A leucine in a short strand of the target offers two things at once: a greasy side chain to lean against and a backbone that another strand can pair with. The target is a DUF1433 domain-containing protein from Priestia, possibly just one domain of it, and the binder was a nanobody. All structures and binding outcomes here were computed, with no measured affinities behind them.

Target sequence: MSDQELAEQHGKKMKPAIKKLLKEQDINHFITSIHFEDDIYINPMGHIIVDGYVNNDPKYSFSADLLMTSKEVGSLSTSPELSEKFIDKDEEARLLKEAEEEDKQNSGK

Starting nanobody: DVQLQASGGGSVQAGGSLRLSCVASQNTSLFKYVGWYRQVPGSQRERVALIRGVFLFYAGSVEGRFTISRDNAKNSIYLQMNNLKPEDSAVYYCRALKKGSYWGQGTQVTVSS

This is the structural model for those sequences.
Amino acid sequence: MSDQELAEQHGKKMKPAIKKLLKEQDINHFITSIHFEDDIYINPMGHIIVDGYVNNDPKYSFSADLLMTSKEVGSLSTSPELSEKFIDKDEEARLLKEAEEEDKQNSGK
Amino acid sequence: DVQLQASGGGSVQAGGSLRLSCVASQNTSLFKYVGWYRQVPGSQRERVALIRGVFLFYAGSVEGRFTISRDNAKNSIYLQMNNLKPEDSAVYYCRALKKGSYWGQGTQVTVSS
Repeated sequence: MSDQELAEQHGKKMKPAIKKLLKEQDINHFITSIHFEDDIYINPMGHIIVDGYVNNDPKYSFSADLLMTSKEVGSLSTSPELSEKFIDKDEEARLLKEAEEEDKQNSGK
Repeated sequence: DVQLQASGGGSVQAGGSLRLSCVASQNTSLFKYVGWYRQVPGSQRERVALIRGVFLFYAGSVEGRFTISRDNAKNSIYLQMNNLKPEDSAVYYCRALKKGSYWGQGTQVTVSS
């Protein structure tokens, strides 16, 4: 098997793990469908890349970075549009307000 | 209790690069997430980049130019900032979440045209 053929085999085998990670991250239940791009490739660092998008909209894209020697996903990048769907916005807003209040106290000291 | 020490800020011309570092008092693998935020005077801190588990999130304004990374052996979080623009000028804060949220002190980044 060529390196490309082995990468394609490994990338296809890892799709269920990528789906699981996306569904676990989907705290707001935004995802209704997951599409993987057909092209599985090796990047210049030698990592296997599996790209896709959710909800039939390429704006909500993701890219998984895999190692041939690992049964785990190395990293998973999401487009800014998709990342925003994974944020607990109420918790984020509350924590930022707390930081702003601490800054006001410290500036008066 | 988590302490974070940020460094690496400075002044550069537009198009330049900087690398921010944040050293934690605990192994960074213990954090629910780690990230970088920035703030200009009079505004709320805004999220720039975040690592949560294996996921990497970036603000649209920095995607493709900034790279967040983590080195758990050094208890460190990094932000590589390339192709800097004047609108990237801000105080940058690292943040870690465990049970509570912890912030580093700010490090100033100034980008001149």

Residues are numbered sequentially along each chain, rather than by an antibody scheme.

That leucine is the target's L76. In the starting model, the nanobody's CDR2 ran alongside it, with V54 and L56 forming backbone hydrogen bonds. Nearby, the binder's F55 and F57 lay against a largely hydrophobic patch that included the target's L21, L22 and F86. The framework and CDR3 faced an acidic stretch: binder arginines formed salt bridges with the target's E84, E92 and D103, while the binder's Y37 and W103 covered target L96.

Each mutant was built from and compared with the baseline, the best design up to that point, and its mutations were kept only if it did better.

## Mutant 1: positions 50 and 55

L to F at position 50 and F to M at position 55, both in CDR2, gave a predicted loss. F50 reached the target's I87, which leucine had only grazed. M55 kept target Q25 and L76 and added F86, but let go of L21, L22 and T78. A thin methionine probably filled this broad hydrophobic site less well than a ring, though the mutations were not tested separately.

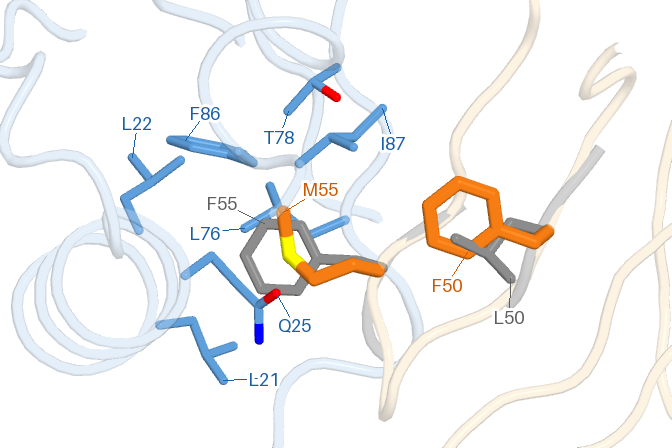
F to M at position 55 and L to F at position 50 near target L21, L22, L76 and I87, with old side chains gray, new ones orange and target residues blue. The close-ups each come from a single predicted structure, whose polar contacts are dashed; the discussion ignores those that don't recur across predictions.

## Mutant 2: positions 52, 54, 56 and 101

This mutant combined R to L at position 52, V to L at position 54 and L to N at position 56 in CDR2 with S to Y at position 101 in CDR3. Predicted affinity was far lower. The backbone hydrogen bonds to the target's L76 and T78 vanished, as did the bond from position 52 to target F86. Y101 added contact with target E91, but that apparently could not offset an unpaired strand.

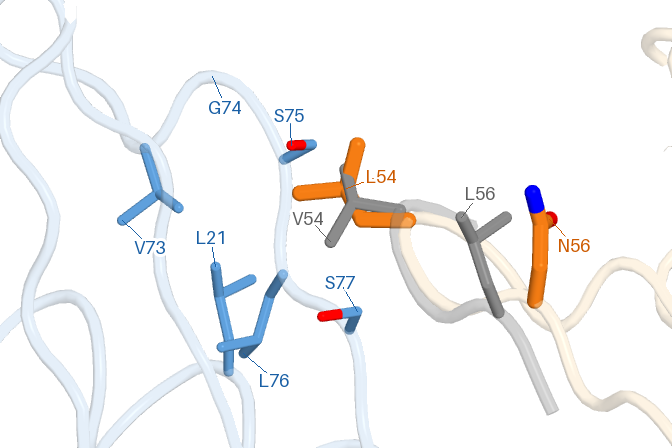
V to L at position 54 and L to N at position 56, beside target L21, S75 and L76.

## Mutant 3: position 54

On its own, V to Q at position 54 in CDR2 was predicted to impair binding severely. Glutamine kept valine's contacts with the target's L21 and L76 and even added a hydrogen bond to the backbone of V73, while the binder's F57 slipped off target Q25. These contacts hardly explain so large a drop. Valine's branched, nonpolar shape favors strands and may be hard to replace here.

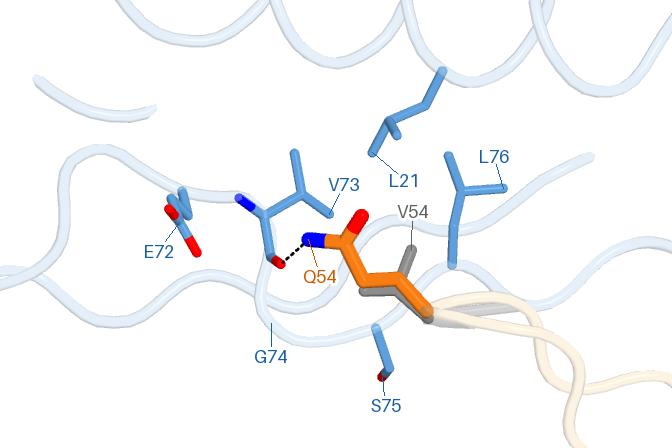
V to Q at position 54, with target L21, V73 and L76.

## Mutant 4: positions 29 and 57

S to T at position 29 in CDR1, together with F to Y at position 57 in CDR2, was expected to reduce affinity. Position 29 stayed clear of the target. F57 had touched target Q25, S83, F86 and I87, whereas tyrosine kept only S83, perhaps because its hydroxyl fitted poorly there. The binder's Y33 gained a hydrogen bond to target E92, evidently too little to compensate.

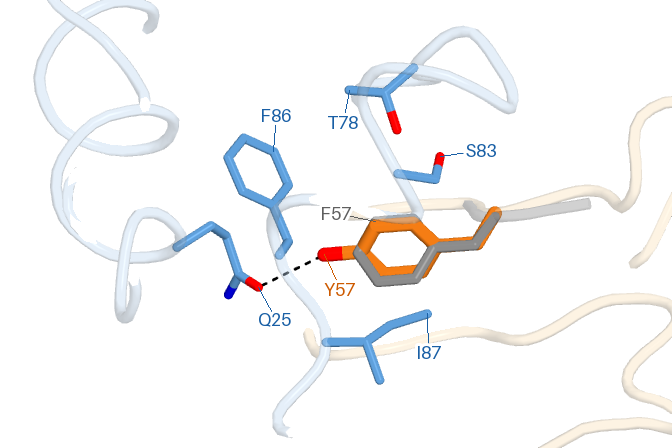
F to Y at position 57, near target Q25, S83, F86 and I87.

## Mutant 5: positions 57 and 100

Pairing F to P at position 57 in CDR2 with G to T at position 100 in CDR3 brought a large predicted loss. The complex could not be modelled reliably, so the new contacts are unknown. G100 had made no lasting contact with the target. Proline removed the ring that lay against target F86 and may also have distorted the neighboring paired backbone.

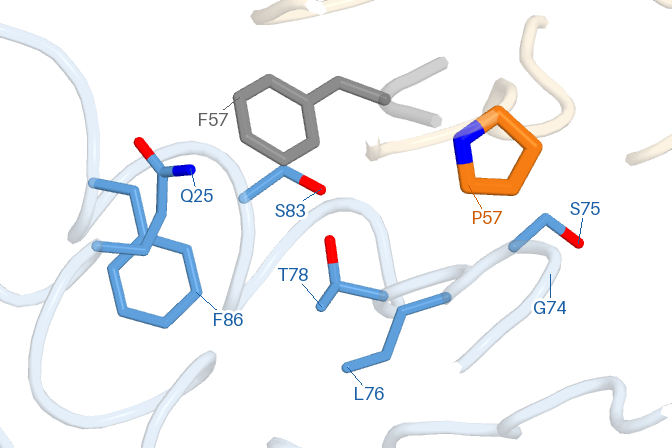
F to P at position 57, laid onto the baseline's pose near target T78, S83 and F86.

## Mutant 6: position 57

F to M at position 57 in CDR2 was predicted to improve binding, and this mutant became the baseline. Methionine retained the target's S83 and F86 while giving up Q25 and I87, so added contacts cannot explain the result. A flexible hydrophobic chain may have settled into this spot more comfortably than a rigid ring.

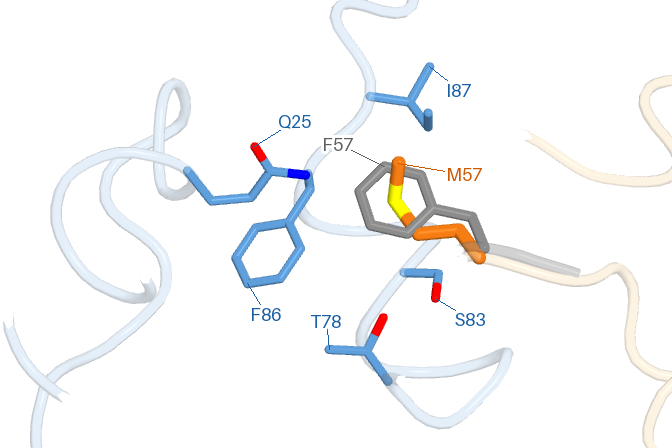
F to M at position 57, with target Q25, S83, F86 and I87.

## Mutant 7: positions 52 and 57

With R to Q at position 52 and M to I at position 57, both in CDR2, predicted affinity was lower. Glutamine preserved the hydrogen bond to the target's Q25 but lost arginine's reach to I27 and the backbone of F86. Isoleucine, shorter than methionine and branched near its base, touched target S83 but no longer F86. Either change could have contributed.

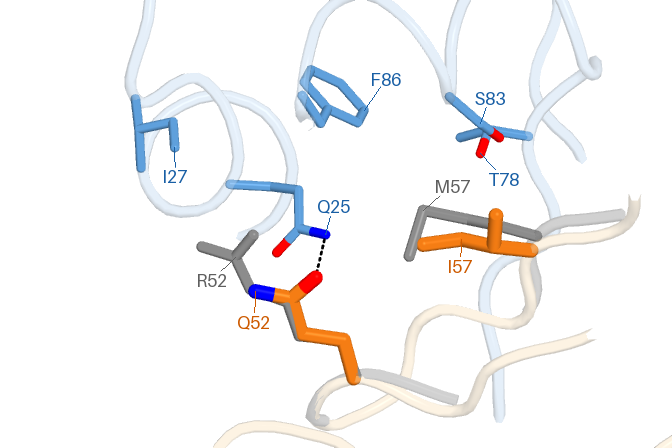
M to I at position 57 and R to Q at position 52, near target Q25, I27, S83 and F86.

## Mutant 8: positions 28, 52, 99 and 101

T to V at position 28 in CDR1, R to Q at position 52 in CDR2, and K to D at position 99 and S to A at position 101 in CDR3 produced a predicted gain. All four entered the baseline.

Positions 28 and 99 stayed off the target. Q52 again kept only the bond to target Q25, and A101 sat against target L95 as serine had, a plausible setting for a methyl group. The binder's F55 gained target F86, while its R95 lost the salt bridge to E92. No single mutation can be credited, but Q52 was tolerated here, which casts suspicion on isoleucine in the previous mutant.

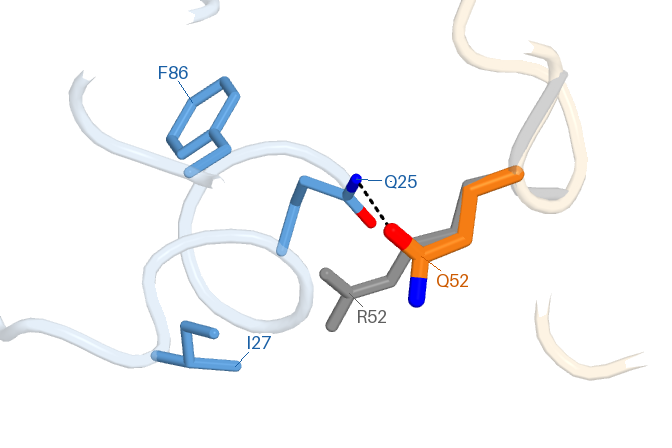
R to Q at position 52, with target Q25, I27 and F86.

## Mutant 9: positions 30 and 57

L to D at position 30 in CDR1 and M to F at position 57 in CDR2 were together expected to hurt. Position 30 made no stable contact in either form. The restored ring kept the target's S83 and F86 and added Q25. Although D30 may have played a part, this agreed with the earlier predicted preference for methionine, despite its touching less.

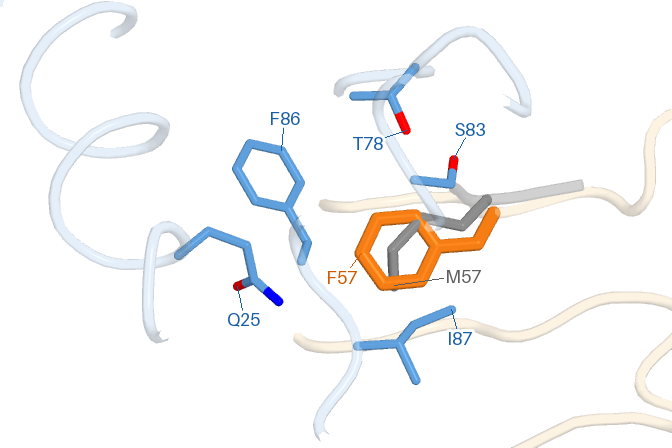
M to F at position 57, beside target Q25, S83 and F86.

## Mutant 10: position 58

Y to G at position 58 in CDR2 caused a steep predicted loss, and left the binding pose uncertain. The tyrosine had merely brushed the target's P80 and S83, so its direct contacts explain little. More likely it supported the nanobody's own structure, and a flexible glycine loosened the segment that presented CDR2 to the target.

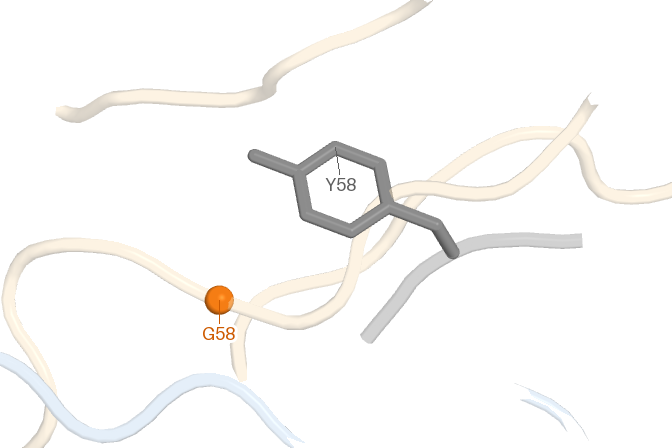
Y to G at position 58, laid onto the baseline's pose, with no target residue close enough to be drawn.

## Mutant 11: positions 52, 55, 95 and 97

Q to E at position 52 and F to T at position 55 in CDR2, with R to E at position 95 and L to W at position 97 in CDR3, were expected to reduce affinity sharply. No trustworthy pose emerged, so any explanation is tentative. Threonine removed the ring that had spanned the target's L21, L22, L76 and F86. E95 may have been repelled by nearby target E92, and E52 and the bulky W97 could have added to the cost.

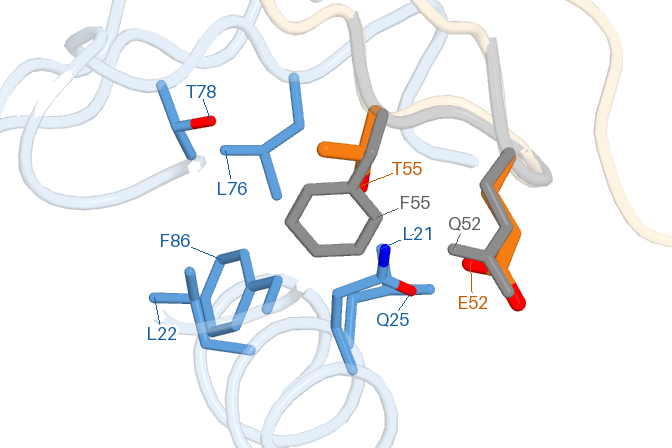
F to T at position 55 and Q to E at position 52, laid onto the baseline's pose near target L21, Q25, L76 and F86.

## Mutant 12: positions 52 and 57

Predicted affinity was lower after Q to M at position 52 and M to F at position 57 in CDR2. Methionine could not reproduce glutamine's hydrogen bond to the target's Q25, and F57 touched S83 without reaching F86. The binder's R95 traded contact with target L95 for a salt bridge to E92, which apparently did not make up for the weakened CDR2 contacts.

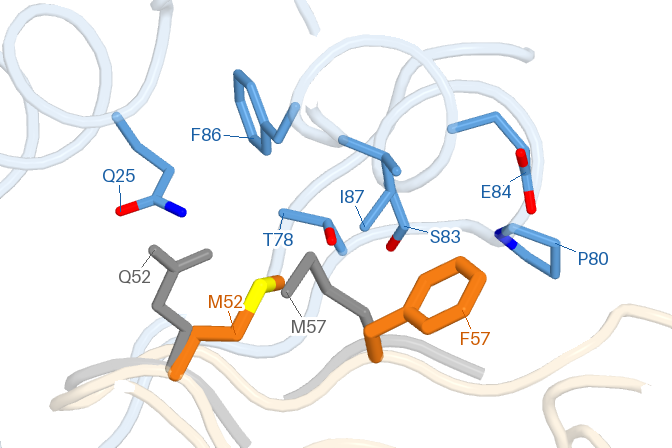
M to F at position 57 and Q to M at position 52, near target Q25, S83, F86 and I87.

## Mutant 13: positions 52 and 57

Q to F at position 52 and M to S at position 57, again in CDR2, were predicted to impair binding greatly. F52 rested against the target's Q25 without hydrogen bonding to it, while S57 bonded to target S83 but left F86. Swapping the polar and hydrophobic roles of these positions probably mismatched both with their surroundings.

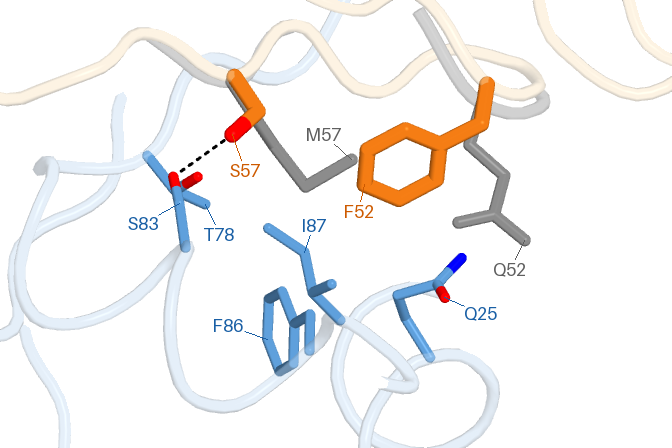
M to S at position 57 and Q to F at position 52, with target Q25, S83 and F86.

## Mutant 14: positions 32, 52, 57 and 59

K to D at position 32 in CDR1 came with three CDR2 mutations: Q to Y at position 52, M to N at position 57 and A to Y at position 59. The result was a predicted loss. N57 hydrogen bonded to the target's Q25 and T78, and Y59 spread over S83, E84 and I87. However, the salt bridge from K32 to target E91 disappeared, Y52 only skimmed target Q25, and positions 55 and 57 both left target F86. Those losses seem to have outweighed the additions.

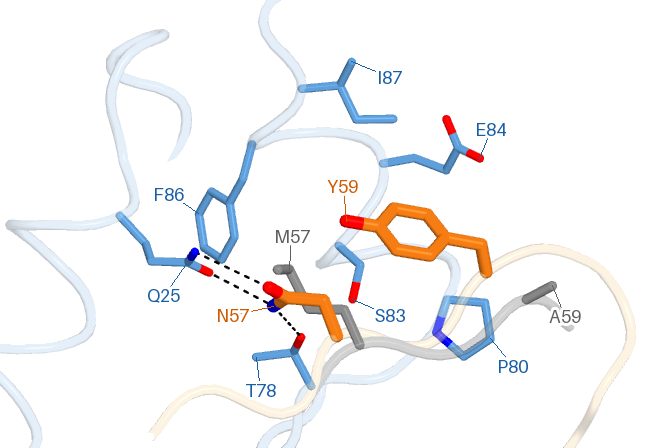
M to N at position 57 and A to Y at position 59, near target Q25, T78, S83, E84 and I87.

## Mutant 15: position 56

L to Y at position 56 in CDR2 left predicted affinity essentially unchanged, and the baseline kept its leucine. Both side chains lay against the target's S75, and both residues paired their backbone with target L76 and T78. This position seemed to work mainly through its backbone, with room for a larger side chain.

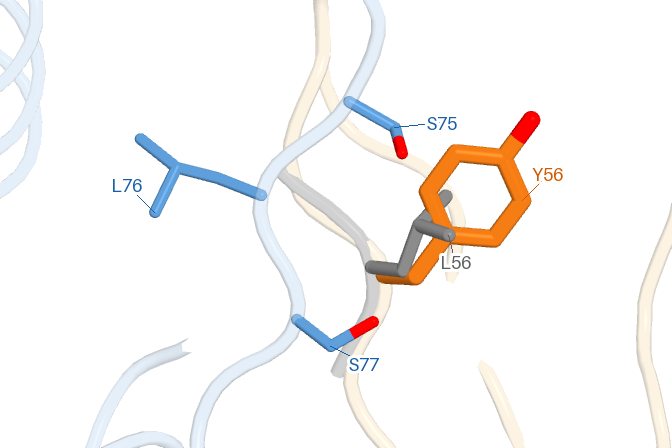
L to Y at position 56, alongside target S75, L76 and S77.

## Mutant 16: positions 54, 56, 57 and 97

A large predicted loss followed V to D at position 54, L to Y at position 56 and M to S at position 57 in CDR2, plus L to G at position 97 in CDR3. Strand pairing survived, but D54 lost the target's L21, S57 lost F86, and G97 gave up a faint touch on E91 and L95. The binder's Q52 also released target Q25. Since Y56 alone had been neutral, the missing hydrophobic side chains were the likelier cause.

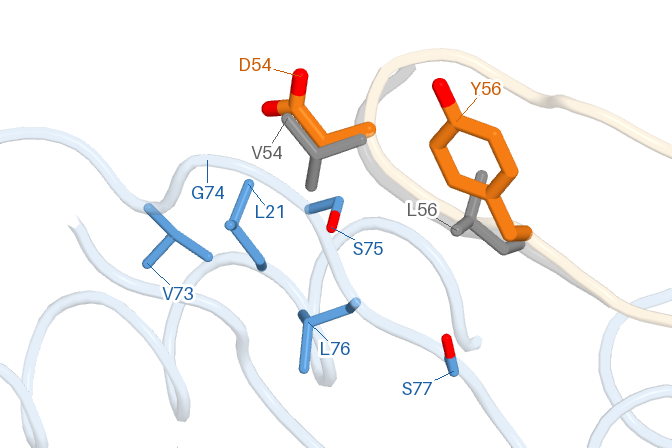
L to Y at position 56 and V to D at position 54, with target L21, S75 and L76.

## Mutant 17: positions 58 and 97

Y to F at position 58 in CDR2 and L to T at position 97 in CDR3 made little difference to predicted binding, and neither was kept. F58 grazed the target's P80 and S83 just as tyrosine had, while T97 dropped leucine's marginal contacts. The binder's R95 again switched from target L95 to E92. Set beside the glycine result, this suggested that the ring at position 58 mattered more than its hydroxyl.

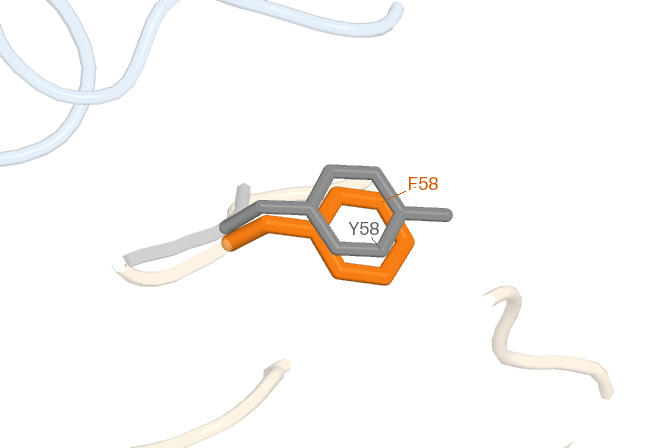
Y to F at position 58, with no target residue near enough to be drawn.

## Mutant 18: positions 32, 50, 54 and 55

K to N at position 32 in CDR1, with L to V at position 50, V to A at position 54 and F to Y at position 55 in CDR2, was expected to hurt badly. Y55 made hydrogen bonds to the target's T78 and S83 but left L21, L22 and L76, as though its hydroxyl had drawn the ring out of the hydrophobic site. A54 kept its contacts, and V50 lost a light touch on target I87. The salt bridge to target E91 and the binder's hydrogen bonds from Q52 to Q25 and L56 to T78 also went, so the cause may have been shared.

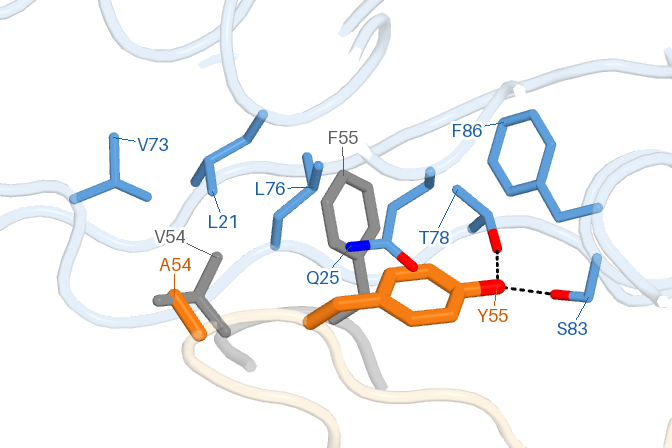
F to Y at position 55 and V to A at position 54, near target L21, L76, T78 and S83.

## Mutant 19: positions 33 and 100

Y to D at position 33 in CDR1 and G to R at position 100 in CDR3 were expected to enhance affinity, and both joined the baseline. Position 33 was out of steady contact before and after, but R100 formed a salt bridge with the target's E102, where glycine had offered nothing. The binder's M57 also gained target I87, while its R95 left target L95. A positive charge beside an acidic helix is a plausible explanation, though it was not isolated from D33.

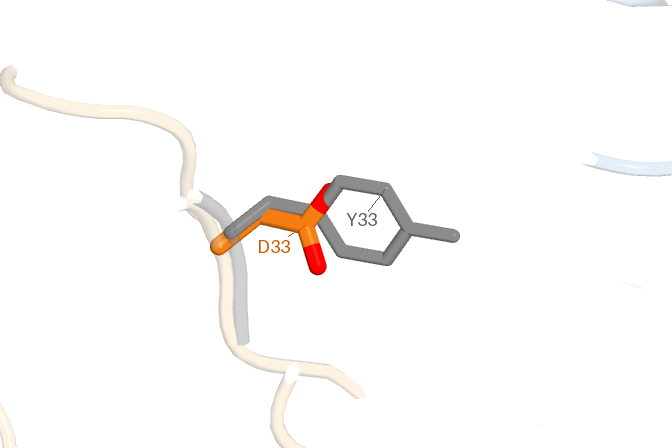
Y to D at position 33, with no target residue close enough to be shown.

## What the predictions favor

Mutant 19 was the best design overall, with a confidently modelled interface and far higher predicted affinity than the start. It carried the new residues V28, D33, Q52, M57, D99, R100 and A101.

Final nanobody: DVQLQASGGGSVQAGGSLRLSCVASQNVSLFKDVGWYRQVPGSQRERVALIQGVFLMYAGSVEGRFTISRDNAKNSIYLQMNNLKPEDSAVYYCRALKDRAYWGQGTQVTVSS

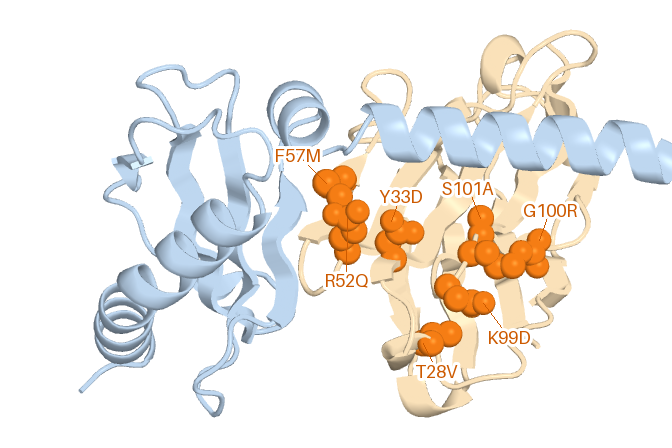
The whole final complex, with the target pale blue, the binder pale orange and side chains that differ from the start as orange spheres.

Against this target, the predictions favor a CDR2 that pairs its backbone with target L76 and T78 and covers the adjoining hydrophobic patch. On the binder, that means valine at 54, phenylalanine at 55 among the target's leucines, and a flexible methionine at 57 against target F86. Position 52 suits a hydrogen-bonding side chain such as glutamine facing target Q25. Position 56 accepts leucine or tyrosine, and position 58 appears to need its aromatic ring.

Along the acidic stretch, the favored design sets the binder's K32, R45, R47 and R100 against target E91, D103, E84/E92 and E102, respectively. Its Y37, A101 and W103 cover target L95 and L96, although the framework contacts were never tested by mutation.

The predictions argue against polar replacements at binder positions 54, 55 and 57, glycine at 58, and changes that disturb the strand pairing. Extra hydrogen bonds did not rescue the predicted affinity of mutants that gave up hydrophobic fit.